# Antibody Recognition of UPF0102 Protein CMM74_00840

The target is UPF0102 protein CMM74_00840 from Alphaproteobacteria.

Target sequence: MALSVGKKEYRARYQAWQFGLIAEGLAALMLRLKGYRILARRFRTPSGEIDLAAGRDRTVAFLEVKARSNFTAAAAVTATQHRRIERAAELFLAQYPKFHGFDYHFDLVAVMPWRLPRHLPDAWRQDM

Starting antibody, heavy and light variable domains, each numbered sequentially from its first residue: VH: QVQLVQSGGGVVQPGRSLKLSCLASGYYISHHATNWVKQRPGRGLEWIGRINTLLGIKHYNQDFKDRFTISRDKSKNTLYLQMNSLRPEDTAVYYCARDYDNSLRDWGQGTLVTVSS VL: DIQMTQSPSTLSASVGDRVTITCKASENIDYYLSWYQQKPGKAPKLLIYGASNLQTGVPSRFSGSGSGTDFTLTISSLQPDDFATYYCGQNYKYPATFGQGTKVEVK

The structures here are modelled, and every change in binding is a computed estimate, not a laboratory measurement.

## Heavy Y27L + H32I + H59Y

This mutant carried three heavy-chain replacements, Y27L and H32I in CDR-H1 and H59Y in CDR-H2. It ranked level with the starting design, which stayed the running best. Heavy H32 had packed on target H105 and hydrogen-bonded to target D122; I32 held neither contact. In partial exchange, L27 packed on D122 and Y59 on target G101, where the original residues had made only slight contact. The nonpolar I32 could not replace the histidine's hydrogen bond, but gains elsewhere may have offset that loss.

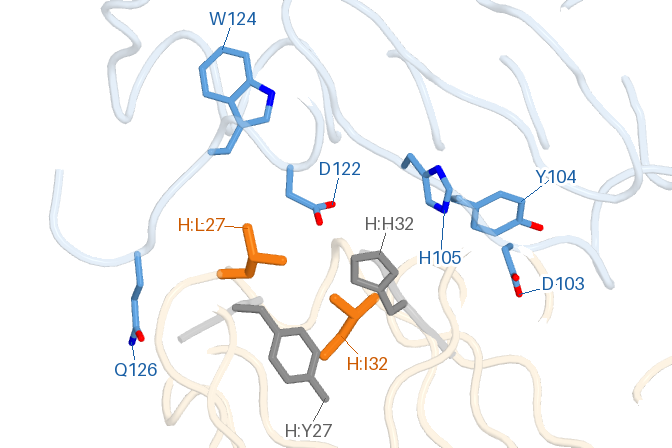
Heavy Y27L and H32I, with the old side chains in gray, the new ones in orange and target residues, including Y104, H105 and D122, in blue. The close-ups each come from a single predicted structure, whose polar contacts are dashed; some don't hold up in repeat predictions, and the text doesn't count them.

## Light A96Y

A single replacement in CDR-L3, light A96Y, was predicted to boost binding, and the mutant became the running best. The contacts do not explain why. Neither A96 nor Y96 held a steady contact with the target. The one nearby gain was that light Y92, already bonded through its backbone to target R58, now also packed on it.

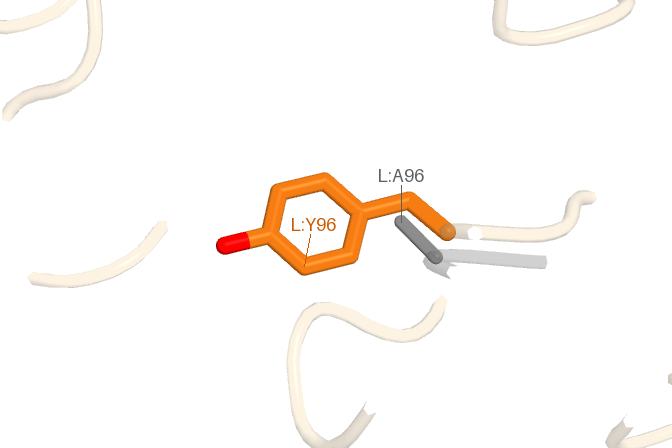
Light A96Y, with no target residue close enough to be drawn.

## Heavy H31M

Next came heavy H31M, alone, in CDR-H1. Predicted affinity fell, and the running best was kept. H31 had hydrogen-bonded to target H82 and packed on target F106. M31 packed more widely, on H82, E86, F106 and W124, but the hydrogen bond was gone. Methionine's side chain is nonpolar, so the wider packing probably did not repay the lost polar contact.

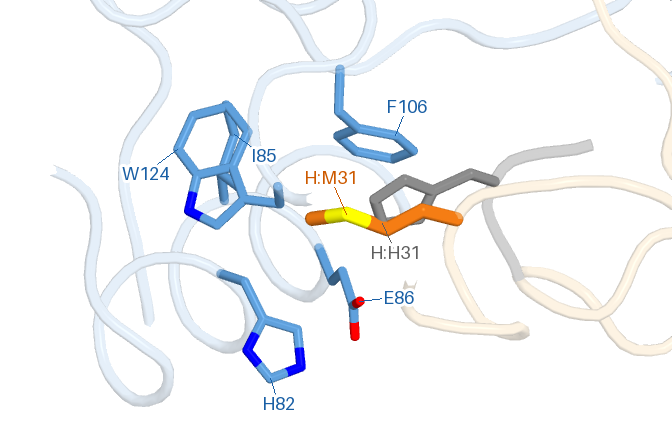
Heavy H31M beside target H82, E86, F106 and W124.

## Heavy R50Q

Heavy R50Q, a lone replacement in CDR-H2, ranked worse and was not carried forward. R50 had only lightly touched target G101, F102 and D103, and Q50 had no steady contact at all. Meanwhile heavy D101 came close to target D103, acid against acid. Arginine's positive charge probably helped to balance the acids gathered here, which neutral glutamine cannot do.

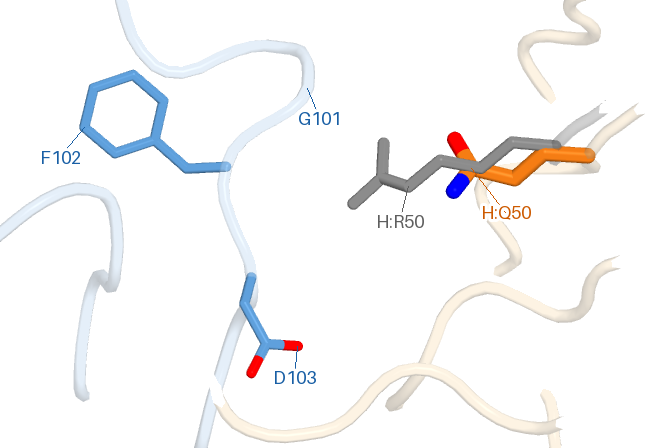
Heavy R50Q near target G101, F102 and D103.

## Heavy Y28P + L54F

This mutant joined Y28P in CDR-H1 to L54F in CDR-H2. It was expected to be a far weaker binder, and the running best stood. Y28 had packed on target H82, W124, R125 and Q126, and L54 on target E86, E90 and Y104. The model of the mutant was too uncertain for its new contacts to be read. Proline lacks tyrosine's aromatic ring, a likely loss at position 28, but the two replacements were not separated.

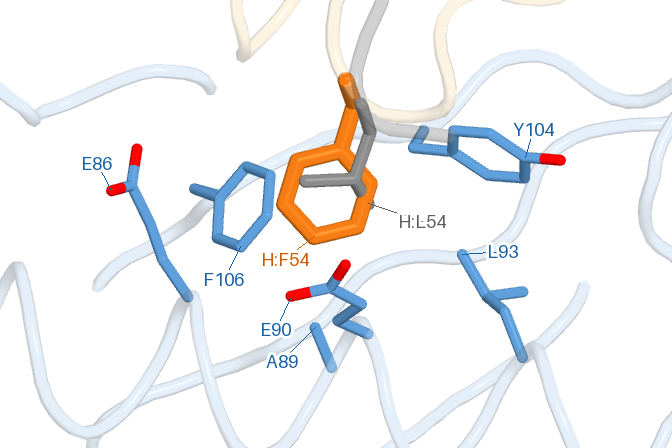
Heavy L54F, with target E86, E90, L93 and Y104 among the residues drawn.

## Heavy L55T + Light Y92E

With L55T in CDR-H2 and Y92E in CDR-L3, predicted affinity was essentially unchanged, so the running best remained. L55 had packed on target L93 and H100; the smaller T55 kept only L93. Light E92 lost both the packing and the backbone hydrogen bond that Y92 had made with target R58. New hydrogen bonds from heavy G26, Y28 and S30, to target Q126, R125 and Y104, may have made up the difference.

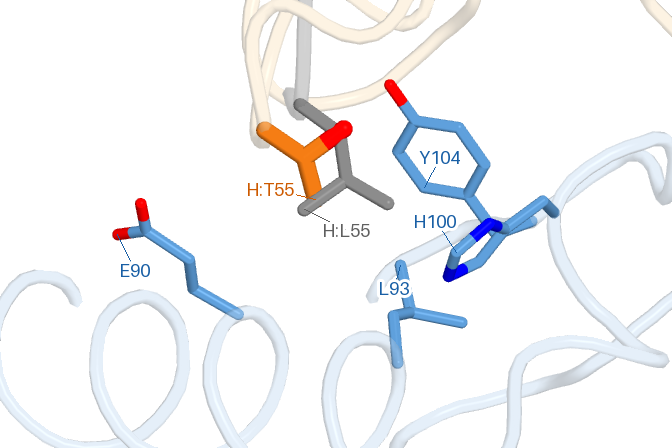
Heavy L55T near target E90, L93, H100 and Y104.

## Heavy R50Q + Light Y32Q

Here R50Q returned, paired with Y32Q in CDR-L1. The mutant ranked worse and was set aside. Q50 again found no steady contact, while light Q32 only grazed target R58, on which Y32 had packed. Heavy H32 and Y100 also lost their contacts with target D122. Because R50Q had already lowered predicted affinity by itself, the cost of Y32Q cannot be judged from this pair.

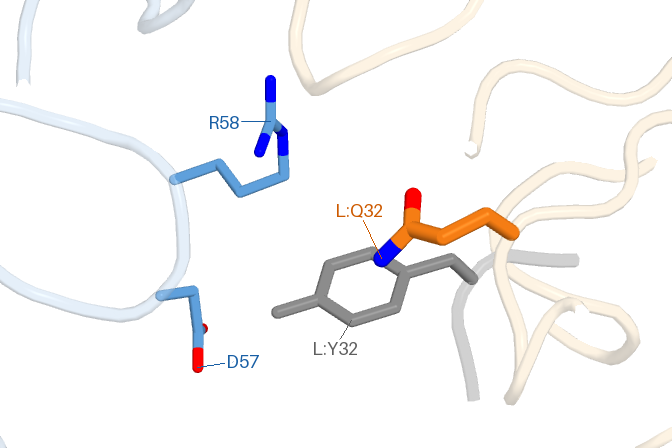
Light Y32Q beside target D57 and R58.

## Heavy N52S + Light Y31R + Light Y94S

N52S in CDR-H2, Y31R in CDR-L1 and Y94S in CDR-L3 were together predicted to diminish binding, and the running best held. N52 had hydrogen-bonded to target Y104 and to the backbone of target H100; the shorter S52 made only light contact. Light Y31 had packed on and hydrogen-bonded to target D57, but R31 found no steady contact despite its opposite charge. Light S94 lost even the faint touch of Y94 on target G101. Smaller side chains at two of the three positions probably left contacts unfilled.

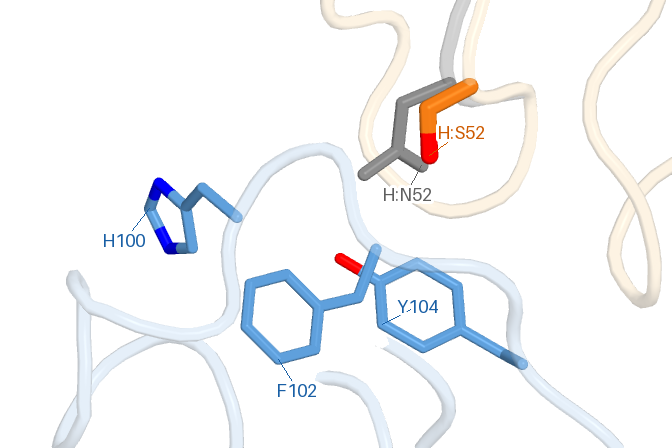
Heavy N52S near target H100, F102 and Y104.

## Heavy D99S + Light Y31H

This mutant combined D99S in CDR-H3 with Y31H in CDR-L1. It ranked better and became the running best. D99 had sat close to target D103, two negative charges together, whereas S99 hydrogen-bonded to it. Light H31 kept the hydrogen bond to target D57 but not the packing. Heavy R50 also gained hydrogen bonds to the backbone of target G101 and F102. Relief of the charge repulsion is a plausible reason for the gain, though the pair was not tested apart.

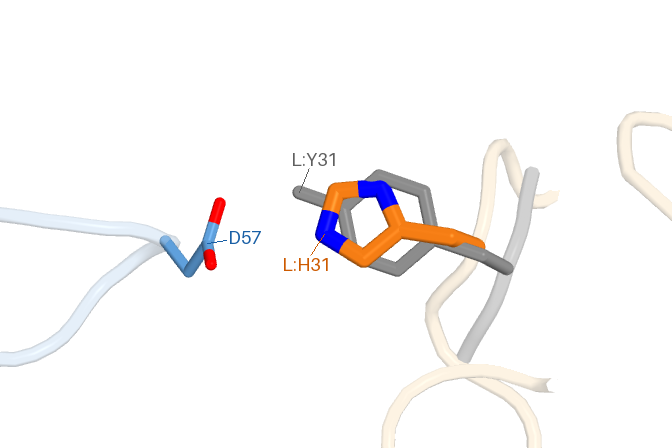
Light Y31H beside target D57.

## Heavy Y28F + Light Y32L + Light Y94F

Y28F in CDR-H1, Y32L in CDR-L1 and Y94F in CDR-L3 made up the next mutant. It was expected to be a stronger binder and became the running best. F28 packed on the same four target residues as Y28 had: H82, W124, R125 and Q126. L32 likewise kept the packing on target D57 and R58, and F94 now packed on target G101. All three tyrosines had met the target without side-chain hydrogen bonds, so less polar replacements probably cost little there. Which of them brought the gain is unknown.

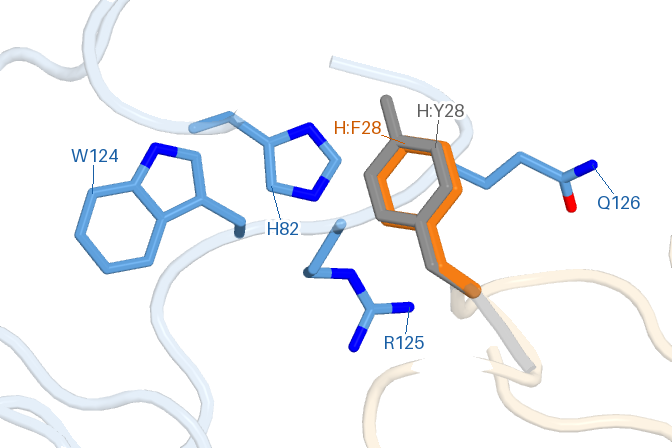
Heavy Y28F beside target H82, W124, R125 and Q126.

## Heavy H31E + A33K

Both replacements, H31E and A33K, lay in CDR-H1. Predicted affinity fell steeply, and the running best was retained. H31 had hydrogen-bonded to target H82 and E86; E31 kept some packing but lost those bonds and lay close to target D122. K33, by contrast, gained hydrogen bonds to the backbone of target H100 and F102 and packed on target Y104. A negative charge at position 31, near acidic target residues, is a likely cause, but K33 cannot be cleared.

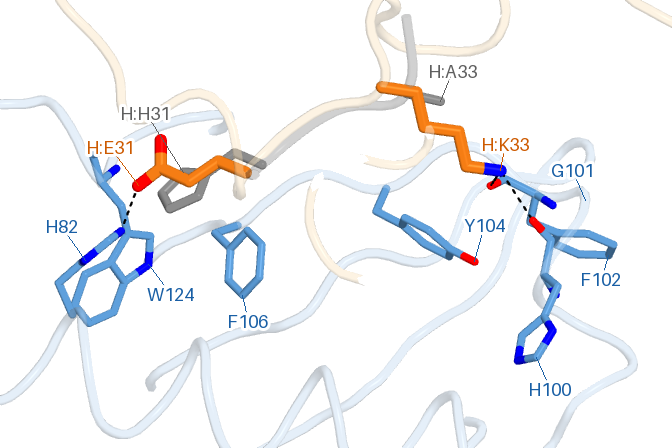
Heavy H31E and A33K, with target H82, H100, F102, Y104 and F106 among the residues drawn.

## Heavy H32M + Y100R

H32M in CDR-H1 and Y100R in CDR-H3 left predicted affinity about where it was, and the running best did not change. H32 had hydrogen-bonded to target Y104 and D122 and packed on H105; M32 only packed on D122. R100 kept the packing on H105, added a hydrogen bond to it and formed a salt bridge with D122, though heavy R98 lost its own salt bridge there. The new charge pairing may have balanced what M32 gave up.

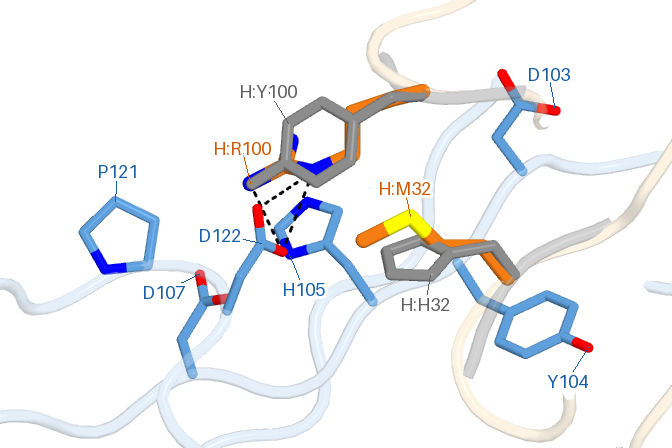
Heavy H32M and Y100R near target Y104, H105 and D122.

## Heavy I29P + A33G

With I29P and A33G, both in CDR-H1, the mutant ranked worse and was not adopted. I29 and A33 had each lightly touched target Y104, and neither P29 nor G33 made steady contact. The larger change lay around them, where heavy S30, T53 and L54 lost their backbone hydrogen bonds to Y104. Those losses probably outweighed new hydrogen bonds from CDR-H3 to target T59 and D103.

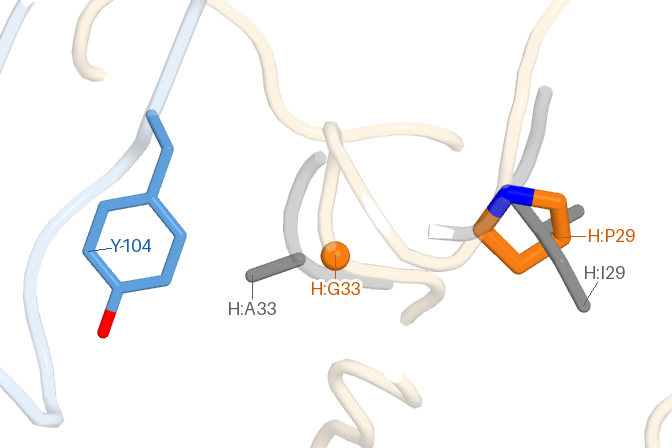
Heavy I29P and A33G beside target Y104.

## Heavy S30I + L55F

S30I in CDR-H1 and L55F in CDR-H2 were predicted to diminish binding, leaving the running best in place. S30 had hydrogen-bonded to target E86 and, through its backbone, to Y104; I30 merely packed on E86. F55 reached further than L55, adding target A94 and H100 to E90 and L93. Nonpolar isoleucine was probably a poor partner for the acid E86, and the broader packing of F55 did not rescue the pair.

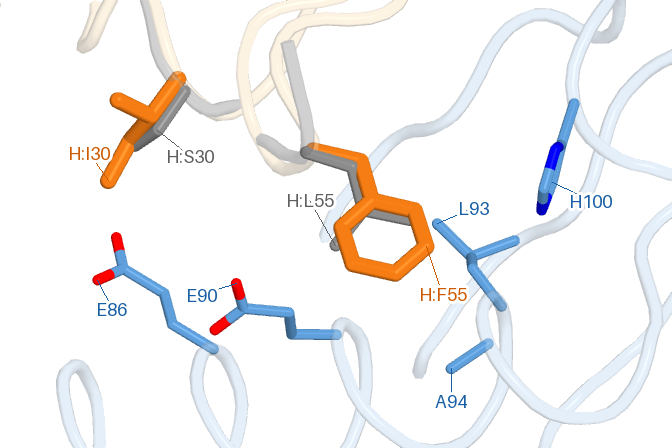
Heavy S30I and L55F near target E86, E90, L93, A94 and H100.

## Heavy F28Y + H32S + S99N

This mutant restored tyrosine at position 28 and added H32S, also in CDR-H1, and S99N in CDR-H3. It ranked worse, and the running best stayed. Y28 packed only on target H82 and Q126, no longer on W124 and R125. S32 kept its backbone hydrogen bond to target Y104 but lost the side-chain bonds to Y104 and D122 and the packing on H105. N99 packed on target D103. The small serine probably could not fill the histidine's role, though the three effects remain entangled.

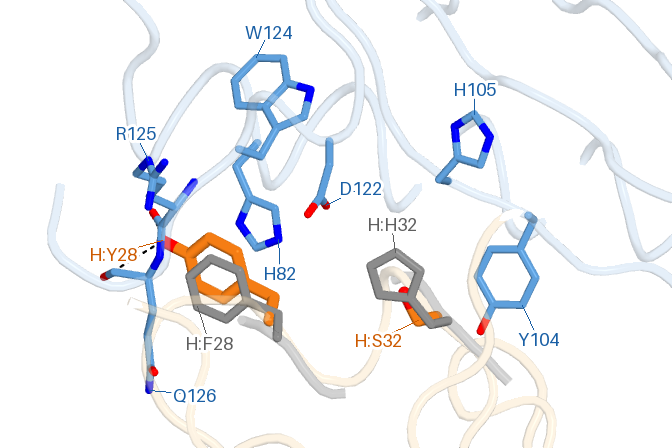
Heavy F28Y and H32S, with target H82, Y104, H105, D122 and W124 among the residues drawn.

## Heavy Y27F

Heavy Y27F, alone in CDR-H1, was predicted to leave binding much as it was, and the running best was kept. Both Y27 and F27 only brushed target Q126. With so little contact at stake, losing the tyrosine's hydroxyl probably mattered little.

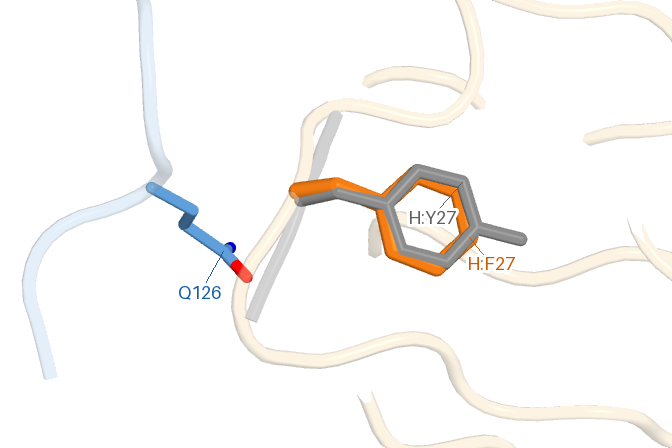
Heavy Y27F near target Q126.

## Heavy H31W + Light F94H

The last mutant paired H31W in CDR-H1 with F94H in CDR-L3. It was expected to be a weaker binder, so the running best stood. W31 kept the hydrogen bond to target H82 and added packing on R125, but lost the bond to E86. Neighboring heavy F28 gave up its packing on H82 and W124. Light H94 still packed on target G101. Tryptophan's bulk may have crowded out F28, although F94H could also have contributed.

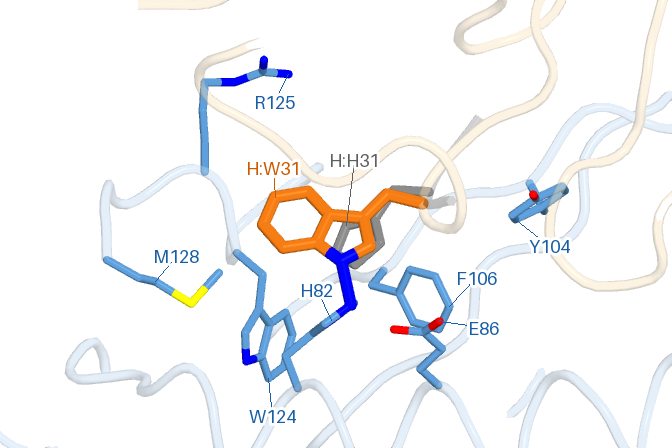
Heavy H31W, with target H82, E86, F106, W124 and R125 among the residues drawn.

## The Final Design

The overall best was the mutant that carried light A96Y, heavy D99S + light Y31H, and heavy Y28F + light Y32L + light Y94F. It ranked far better than the starting design.

Final antibody, heavy and light variable domains: VH: QVQLVQSGGGVVQPGRSLKLSCLASGYFISHHATNWVKQRPGRGLEWIGRINTLLGIKHYNQDFKDRFTISRDKSKNTLYLQMNSLRPEDTAVYYCARSYDNSLRDWGQGTLVTVSS VL: DIQMTQSPSTLSASVGDRVTITCKASENIDHLLSWYQQKPGKAPKLLIYGASNLQTGVPSRFSGSGSGTDFTLTISSLQPDDFATYYCGQNYKFPYTFGQGTKVEVK

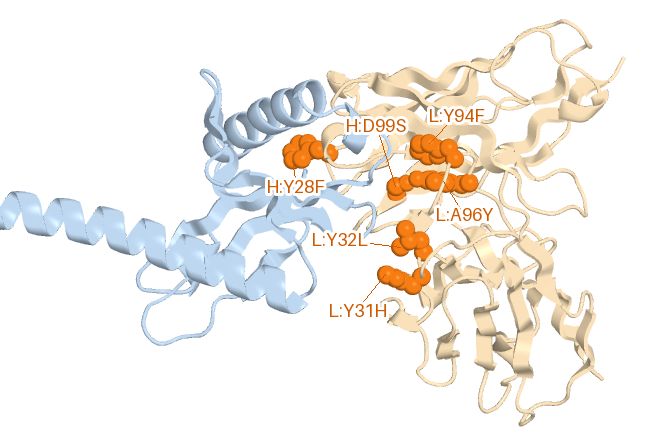
The whole final complex, with the target in pale blue, the binder in pale orange and the side chains that differ from the start as orange spheres.

## What This Target Wants from a Binder

The predictions favor a heavy chain that carries most of the interface. In CDR-H1, position 31 favors histidine, which is compact, aromatic and able to hydrogen-bond to target H82 and E86; methionine alone ranked worse, and glutamate and tryptophan did so in pairs. Position 28 appears to suit an aromatic side chain, with phenylalanine tentatively ahead of tyrosine. Position 27 tolerates change.

In CDR-H2, R50 is the clearest residue to keep, beside target G101, F102 and D103. Leucines at 54 and 55 pack on the helix around target E86, E90 and L93, and polar S30 and N52 hydrogen-bond to E86 and Y104. The evidence for these four comes only from combined replacements, and threonine at 55 was tolerated in one.

Acidic side chains look best avoided near target D103 and D122, while the positive charge of heavy R98 is well placed for D122. On the light chain, tyrosine at 96 is favored for reasons the contacts do not show. Histidine at 31, leucine at 32 and phenylalanine at 94 belong to the best design, but their separate worth is unresolved.